Researcher: The target is a protein translocase subunit from a fungus of uncertain classification, possibly just one domain of it.

Target sequence: MDTFLKECREFIIPEIMDAVLHTDSETLHEWCSEATYNVLTAGFQDQVAQGLVSDCKILELRNLDLVSAKVLENDIPVLIISFNTQEITVFRNRLTREVVYGKEDAIEEVTYACVMTITPENLSNPLTRGVRVMDMAKHNSRAYI

Starting antibody Fv: VH: QVQLVQSGAEVKKPGASVKVSCKASGYEFRVYEIHWVRQAPGQGLEYMGWIYPYNGDTNYAQKFQGRVTMTRDTSISTVYMEVRRLRSDDTAVYYCATSFLHEDVWGQGTLVTVSS VL: DIVMTQSPSSLSASVGDRVTITCRASQNVNNEFHWYQHEPGKAPKLLIYAAKLLQGGVTSRFSGSGSGTDFTLTISTLQPEDFATYYCLQSFGSVGTFGGGTKVDIK

Folding the sequences together gives this model.
């Protein structure tokens, strides 16, 4: 369990969050259920169509903890990982570089719950090693300042 | 399987308080916000606020700031919503709601009637 | 709190009609925007989430479009079960807010 939590902290969660920041749909498709993939990527095409560029940042990821580890009635293991981030949300006009929405100096502390399963069929996948993300639930607490 | 079950209907006088419970089952309720929404007779849906059961954080819509308190008891997977200093225009059906694995889950609603 | 301006407040339509309902947010809410169907005496039912994603179990007659501040719900071919009140909801702000609702009545 400690090894899995270390992998979540150092690889799994950063990989997913980085893919969101860089609009890496291919990576998100590898990790996520269809429903989660659709939610996480819902804004990518709209951002491009509106001429927006993401200047969002994740400054810190901390307090990663295993909240629950259970086996559901159909023998599917479900793991729930809680963690916090400090984030800046900024989207700019691609041409003018002006902020279209967000604030460059507003640091928000965000709490996430990541719901994961592990499937034997995917254990040979060199990226995910059997892990599939079933939900990434977000709870914003407040701006830093 | 995932379920939110609310406490029963209540009749209150103006100036009193009401506390509605919402009990969750079938999922890890601590890491999902519970939202409260009401509808007065003949009116639209009105968002009241949310509670995050894991740490007890709350946030209330401006209209309810100072009159509403949301709390939780994680040992029984229950959240509570209290409205103080009730007025006749607080008569409404009150709902708790959450989202689990991208599925929308609502309580059955609790009618609170405020009459003199 | 973010203000949601929904229009029209009511409309009359016949079975088979195409119905369009709009909402405008007082500020950019990105795609944190949802559509609900509501019948009196029942809990609201989520139709569209994240502006355009169809909720499981919801007929494909419903579709959503828009992002940022202007959003549209479309019912392609109105059916008898679609006569209800529809609400938009934003979840971008620190608290959510509903639009004023659109009652769809039979003509």

Where does the antibody sit?

Modeller: All structures and outcomes here are computed, not measured. Numbering runs sequentially along each chain; antibody residues are marked heavy or light, and unmarked ones are the target's. The heavy loops cover strands bearing Val67, Ile80, Ala113, Val115 and His139. Heavy CDR3 and the light chain meet a helix running from Ala35 to Gln50.

Researcher: The first step changes heavy Arg30 to Gln, Tyr32 to Leu and Asp57 to Ser. Is the binder likely to be stickier?

Modeller: No, likely about unchanged, so the start remains the parent. Heavy positions 30 and 32 lose hydrogen bonds to the Val67 backbone and Asp135. Heavy Ser57 gains bonds to Asn140 and Arg142, which may compensate.

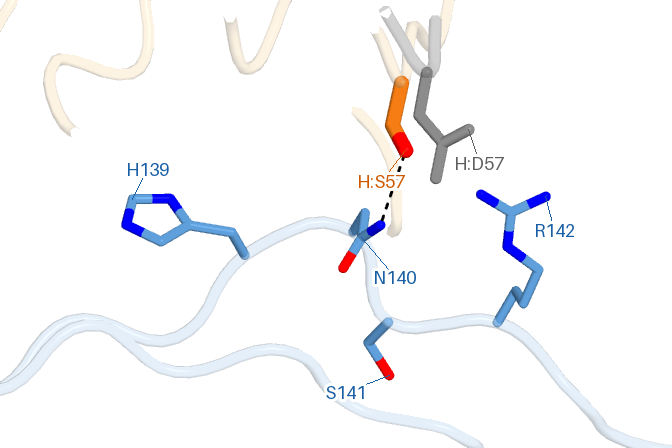
Heavy Asp57 to Ser near target His139, Asn140 and Arg142, with the old side chain gray, the new orange and the target blue. Here and below, any dashes link polar atoms that lie close in one sampled model; the discussion ignores those that don't recur across predictions.

Researcher: With heavy Glu28 to Phe, Val31 to Asn and Tyr52 to His, is less predicted affinity retained?

Modeller: Yes, far less, with no reliable placement on the target. The old residues touch Val67, Ile80, Ala113, Thr111 and His139. A polar Asn may suit that largely greasy surface poorly, but the changes can't be separated.

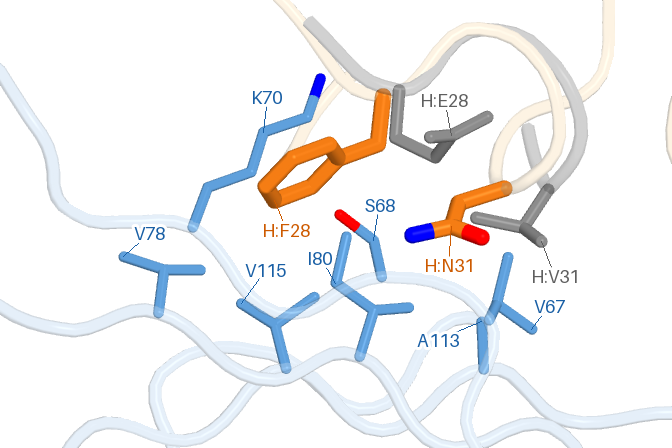
Heavy Glu28 to Phe and Val31 to Asn, overlaid on the parent's pose near target Val67, Ile80 and Ala113.

Researcher: Do heavy Glu28 to Asp, Val31 to Leu and Tyr52 to Phe, with light Asn31 to Trp, sacrifice predicted strength?

Modeller: No, predicted strength improves, and this becomes the parent. Heavy Asp28 adds a hydrogen bond to Ser68, the longer heavy Leu31 also reaches Ser82, and heavy Phe52 keeps Thr111 and His139. Light Trp31 rests on Ala42 and Gly43, which Asn only grazes. Fuller coverage of these small residues plausibly helps, although heavy Tyr32 loses its bond to Asp135.

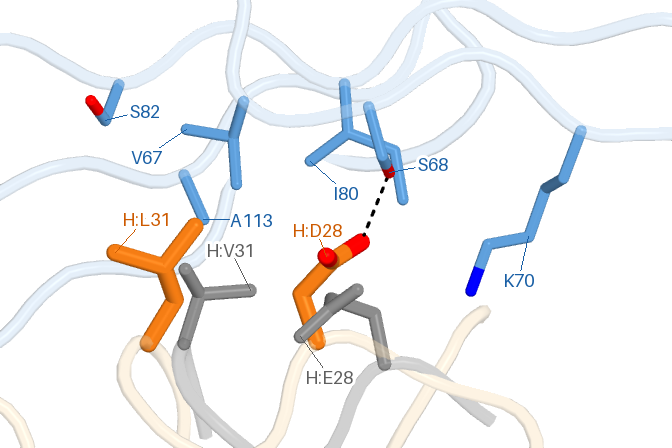
Heavy Val31 to Leu and Glu28 to Asp beside target Val67, Ser68, Ser82 and Ala113.

Researcher: Are heavy Tyr54 to Leu and Ser99 to Arg, with light Phe33 to Leu, likely to make it stickier?

Modeller: Yes, likely stickier, and all three carry forward. The contacts don't explain it: heavy position 54 largely withdraws from Thr111, the other two have no lasting hold on the target before or after, and heavy His102 loses Val39.

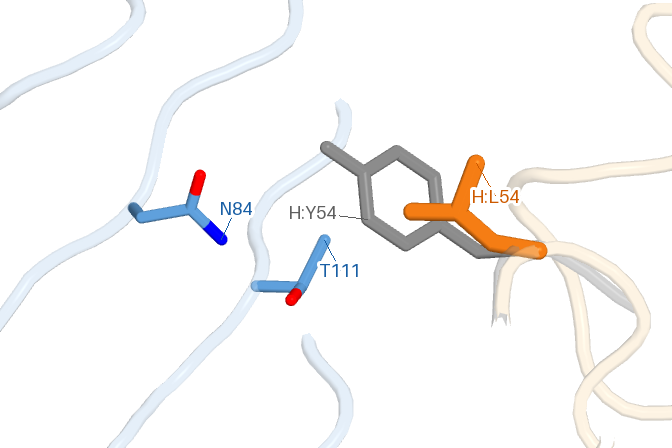
Heavy Tyr54 to Leu near target Asn84 and Thr111.

Researcher: Take heavy Gly26 to Ser, Leu31 to Tyr and Tyr32 to Ile, with light Leu53 to Glu. Is expected affinity lower?

Modeller: Yes, it is predicted to retain much less. Heavy Tyr31 keeps the leucine's partners, but heavy Ile32 gives up Ala113 and Ala137, and light Glu53 loses Val39. Reduced nonpolar contact on both strands and helix may be the cost.

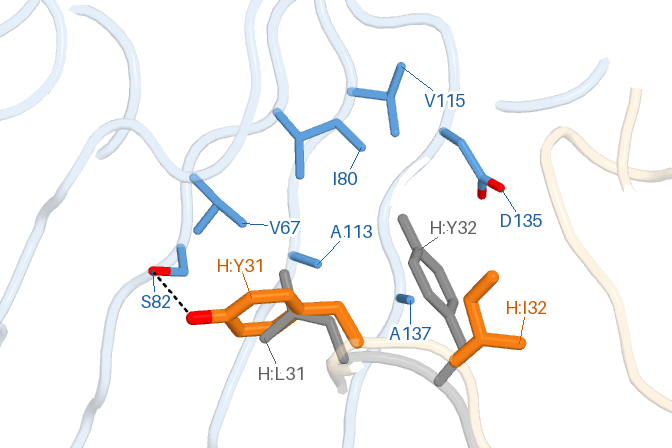
Heavy Leu31 to Tyr and Tyr32 to Ile near target Val67, Ala113 and Ala137.

Researcher: Do heavy Arg30 to Asn and Asn55 to Asp, with light Gly93 to Asp, sacrifice modelled strength?

Modeller: No, modelled strength improves, making this the parent. None of the old residues engages the target, and of the new ones only heavy Asp55 brushes Ser141. The binder becomes more negative, but the contacts offer no clear explanation.

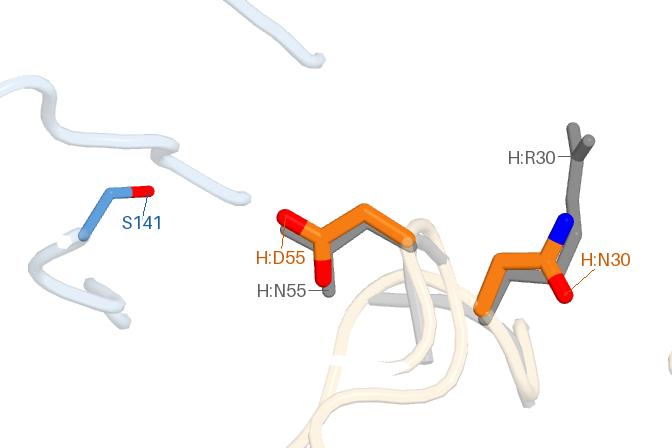
Heavy Asn55 to Asp and Arg30 to Asn, with target Ser141.

Researcher: Are heavy Tyr32 to Leu and Phe100 to Leu, plus light Trp31 to Asn, likely to add stickiness?

Modeller: No, likely far less sticky, and its position becomes uncertain. In the parent, heavy Tyr32 covers Ala113 and Ala137, heavy Phe100 skims Leu72 and Val115, and light Trp31 lies on the helix. Losing these rings together may remove too much surface.

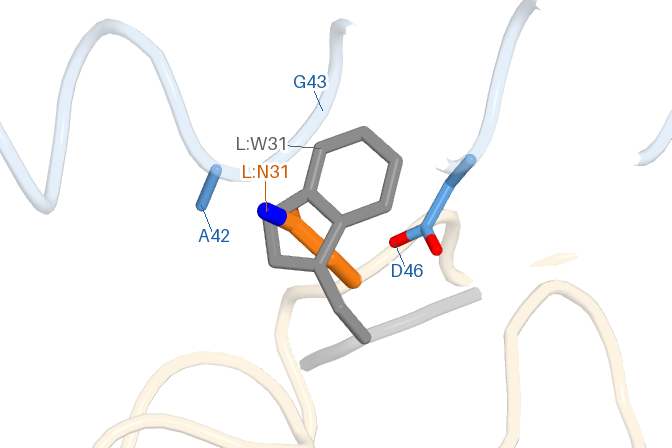
Light Trp31 to Asn beside target Ala42, Gly43 and Asp46.

Researcher: Does a variant with heavy Tyr27 to Asn, Leu31 to Tyr and Phe52 to Asp, plus light Asn28 to Phe, retain less predicted affinity?

Modeller: Yes, far less, and the antibody shifts. Heavy Tyr31 trades Ser82 and Ala113 for Ser68 and Ile80, heavy Asp52 bonds to His139 but abandons Thr111, and light Phe28 reaches Tyr101. Heavy Asp28 and Glu33 lose their bonds to Ser68 and His139. The new contacts apparently can't replace the old fit.

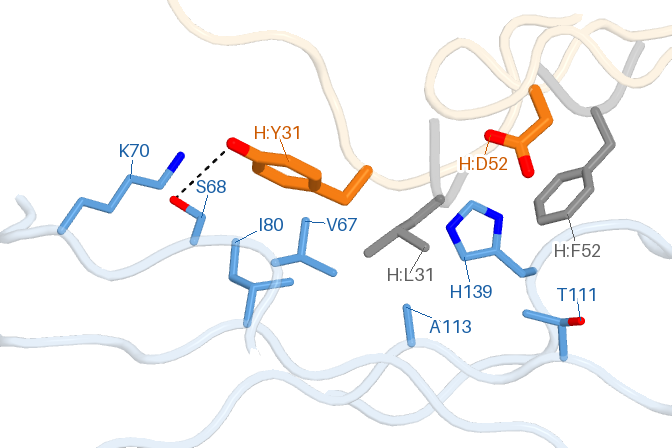
Heavy Leu31 to Tyr and Phe52 to Asp near target Val67, Ser68, Thr111 and His139.

Researcher: Do light Asn30 to Gly, Ala50 to Met and Leu53 to Pro sacrifice expected strength?

Modeller: No, expected strength is roughly preserved, and the parent stays. Light Met50 extends onto Val39 and Ala42, and light Pro53 still touches Asn38. Light position 30 loses a faint contact with Gln50, and light Lys52 its bond to Gln45. Gains and losses along the helix seem to balance.

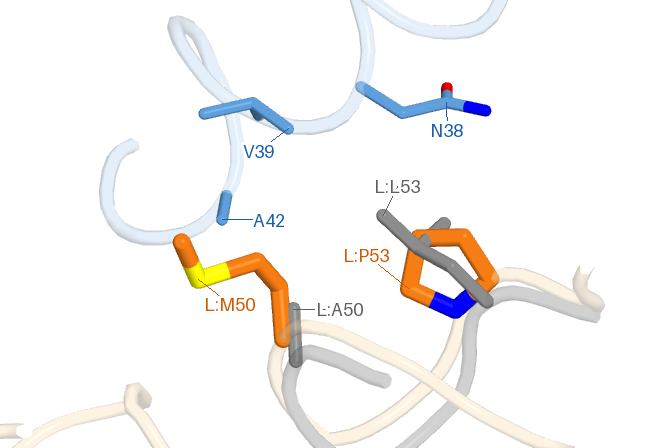
Light Leu53 to Pro and Ala50 to Met against target Asn38, Val39 and Ala42.

Researcher: What about heavy Tyr32 to Leu and Phe52 to Trp, with light Trp31 to Asn: likely stickier?

Modeller: No, likely much less sticky. Heavy Trp52 keeps Thr111 and His139, but heavy Leu32 leaves both alanines and light Asn31 only skims the helix. The binder moves, and heavy Asp28 loses its salt bridge with Lys70. Leu at heavy 32 is tolerated in the first step, so its cost may depend on the surrounding changes.

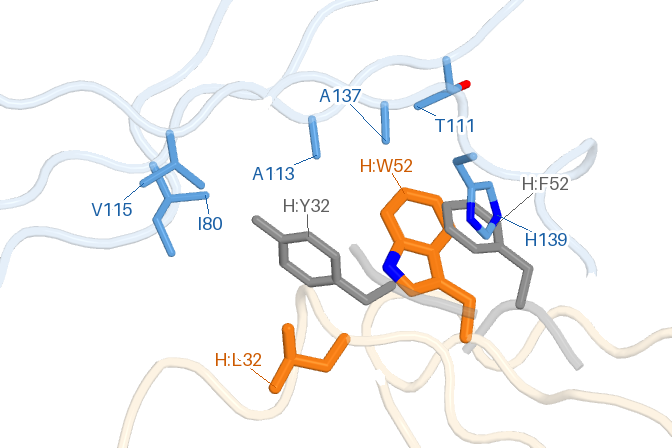
Heavy Phe52 to Trp and Tyr32 to Leu near target Thr111, Ala113, Ala137 and His139.

Researcher: With heavy Tyr32 to Leu, Asp55 to Phe and Leu101 to Ile, is less modelled affinity retained?

Modeller: Yes, far less, and no dependable arrangement emerges. Heavy Leu101 nestles against Leu72, Val115 and Met134 while its backbone bonds to Asp135. Ile branches closer to the backbone and may fit badly, though the ring at heavy 32 also disappears.

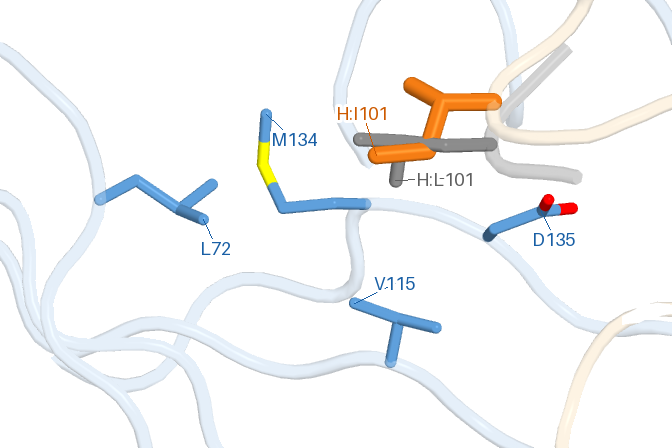
Heavy Leu101 to Ile near target Leu72, Val115, Met134 and Asp135.

Researcher: Do heavy Gly26 to Ser, Asp55 to Gly and Leu101 to Ile, with light Leu53 to His, sacrifice predicted strength?

Modeller: Yes, a great deal of predicted strength is sacrificed. Light His53 adds a bond to Asn38, but the antibody shifts and heavy Ile101 touches Val39 instead of the hydrophobic patch, losing the Asp135 bond. Heavy Tyr32 is intact here, which adds suspicion on the Ile without isolating it.

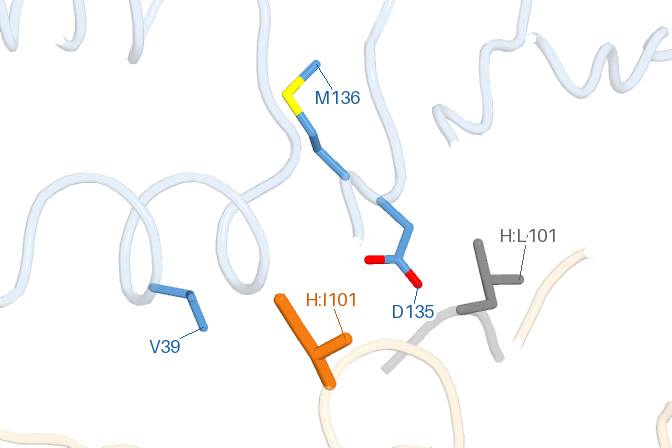
Heavy Leu101 to Ile near target Val39, Asp135 and Met136, with the parent overlaid on the new pose.

Researcher: Are heavy Phe52 to Leu and Asp57 to Tyr, with light Tyr49 to Phe, likely to make it stickier?

Modeller: No, likely far less sticky. Heavy Leu52 keeps His139 but loses Thr111, and heavy Trp50 slips off His139. Heavy Tyr57 settles against Arg142, while light Phe49 keeps Val39. Weaker aromatic cover around His139 is one possible cause.

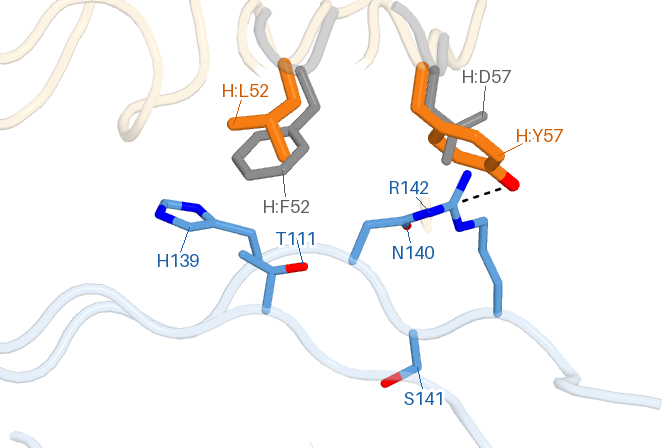
Heavy Phe52 to Leu and Asp57 to Tyr near target Thr111, His139 and Arg142.

Researcher: Do heavy Gly26 to Thr, Glu33 to Tyr and Asp57 to Leu, with light Leu53 to Tyr, leave less expected affinity?

Modeller: Yes, much less is expected. Heavy Thr26 bonds to Lys70 and light Tyr53 adds Ala42, but heavy Tyr33 loses the glutamate's hydrogen bond to His139. The binder repositions, perhaps to accommodate that bulkier ring, and heavy Tyr32 leaves both alanines.

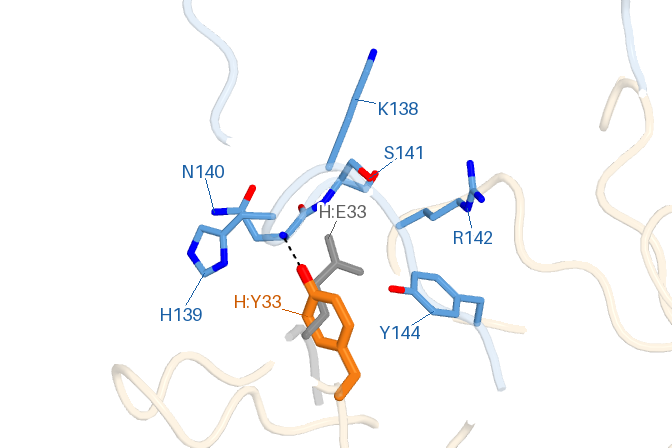
Heavy Glu33 to Tyr near target Lys138, His139, Arg142 and Tyr144.

Researcher: Do heavy Tyr32 to Arg and Leu101 to Ile, with light Tyr49 to Phe, sacrifice modelled strength?

Modeller: Yes, modelled strength falls sharply, with no trustworthy docking. The old residues cover Ala113 and Ala137, the patch around Val115, and Val39. A charge facing alanines and a reshaped side chain on that patch could both hurt.

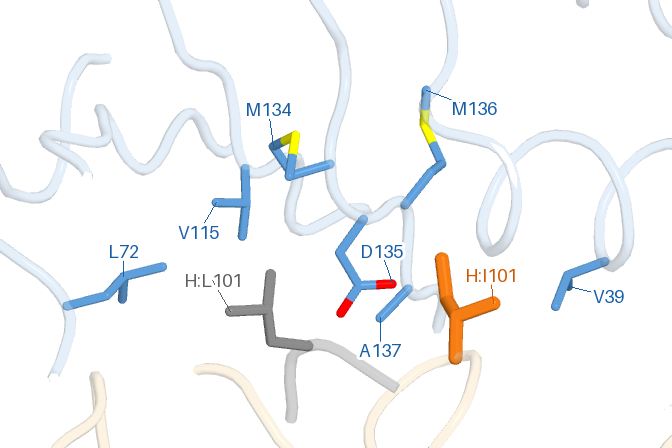
Heavy Leu101 to Ile, overlaid on the parent's pose near target Leu72, Val115, Met134 and Asp135.

Researcher: Are heavy Asp28 to Glu, Glu33 to Gln and Phe52 to Tyr, with light Trp31 to Asn, likely to make it stickier?

Modeller: No, likely about unchanged, so the parent stays. Heavy Glu28 keeps Ser68 and Lys70, and heavy Tyr52 keeps Thr111 and His139. Heavy Gln33 still bonds to His139 and adds bonds to the backbone of Arg142 and Tyr144. These may offset light Asn31's looser contact with the helix, so the Trp isn't indispensable.

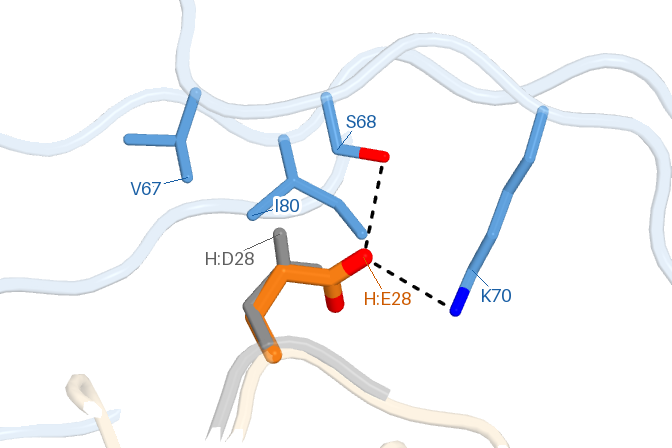
Heavy Asp28 to Glu beside target Val67, Ser68, Lys70 and Ile80.

Researcher: Which design comes out best overall?

Modeller: The parent from step six, which also carries the changes of steps three and four. It is predicted to bind far better than the start, with a confidently modelled interface.

Final sequence: VH: QVQLVQSGAEVKKPGASVKVSCKASGYDFNLYEIHWVRQAPGQGLEYMGWIFPLDGDTNYAQKFQGRVTMTRDTSISTVYMEVRRLRSDDTAVYYCATRFLHEDVWGQGTLVTVSS VL: DIVMTQSPSSLSASVGDRVTITCRASQNVNWELHWYQHEPGKAPKLLIYAAKLLQGGVTSRFSGSGSGTDFTLTISTLQPEDFATYYCLQSFDSVGTFGGGTKVDIK

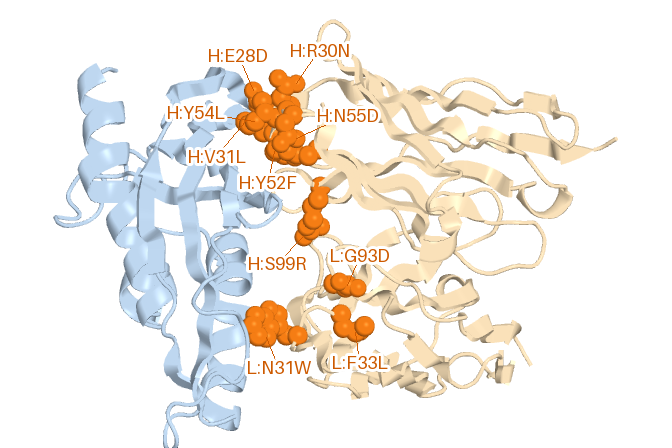
The final complex, with the target pale blue, the binder pale orange and side chains differing from the start as orange spheres.

Researcher: What does this target want from a binder?

Modeller: On the strands, the predictions favor heavy Leu101 against Leu72, Val115 and Met134, heavy Leu31 over Val67 and Ala113, and heavy Tyr32 over Ala113 and Ala137. They favor an acid at heavy 28 for Ser68 and Lys70, Glu or Gln at heavy 33 to bond with His139, and Phe or Tyr at heavy 52 across Thr111 and His139. On the helix, the best design uses heavy His102 to bond with Thr36, light Tyr49 to cover Val39 and light Trp31 to cover Ala42 and Gly43, though that side tolerates some substitution.

They disfavor Ile at heavy 101, Tyr or Asn at heavy 31, non-aromatic residues at heavy 52 and, in the improved parents, replacing heavy Tyr32. Changes to heavy Gly26 and light Tyr49 also appear only in much poorer designs. Since changes always come in groups, these are patterns rather than isolated effects, and new hydrogen bonds seldom seem to make up for a disturbed fit on the strands.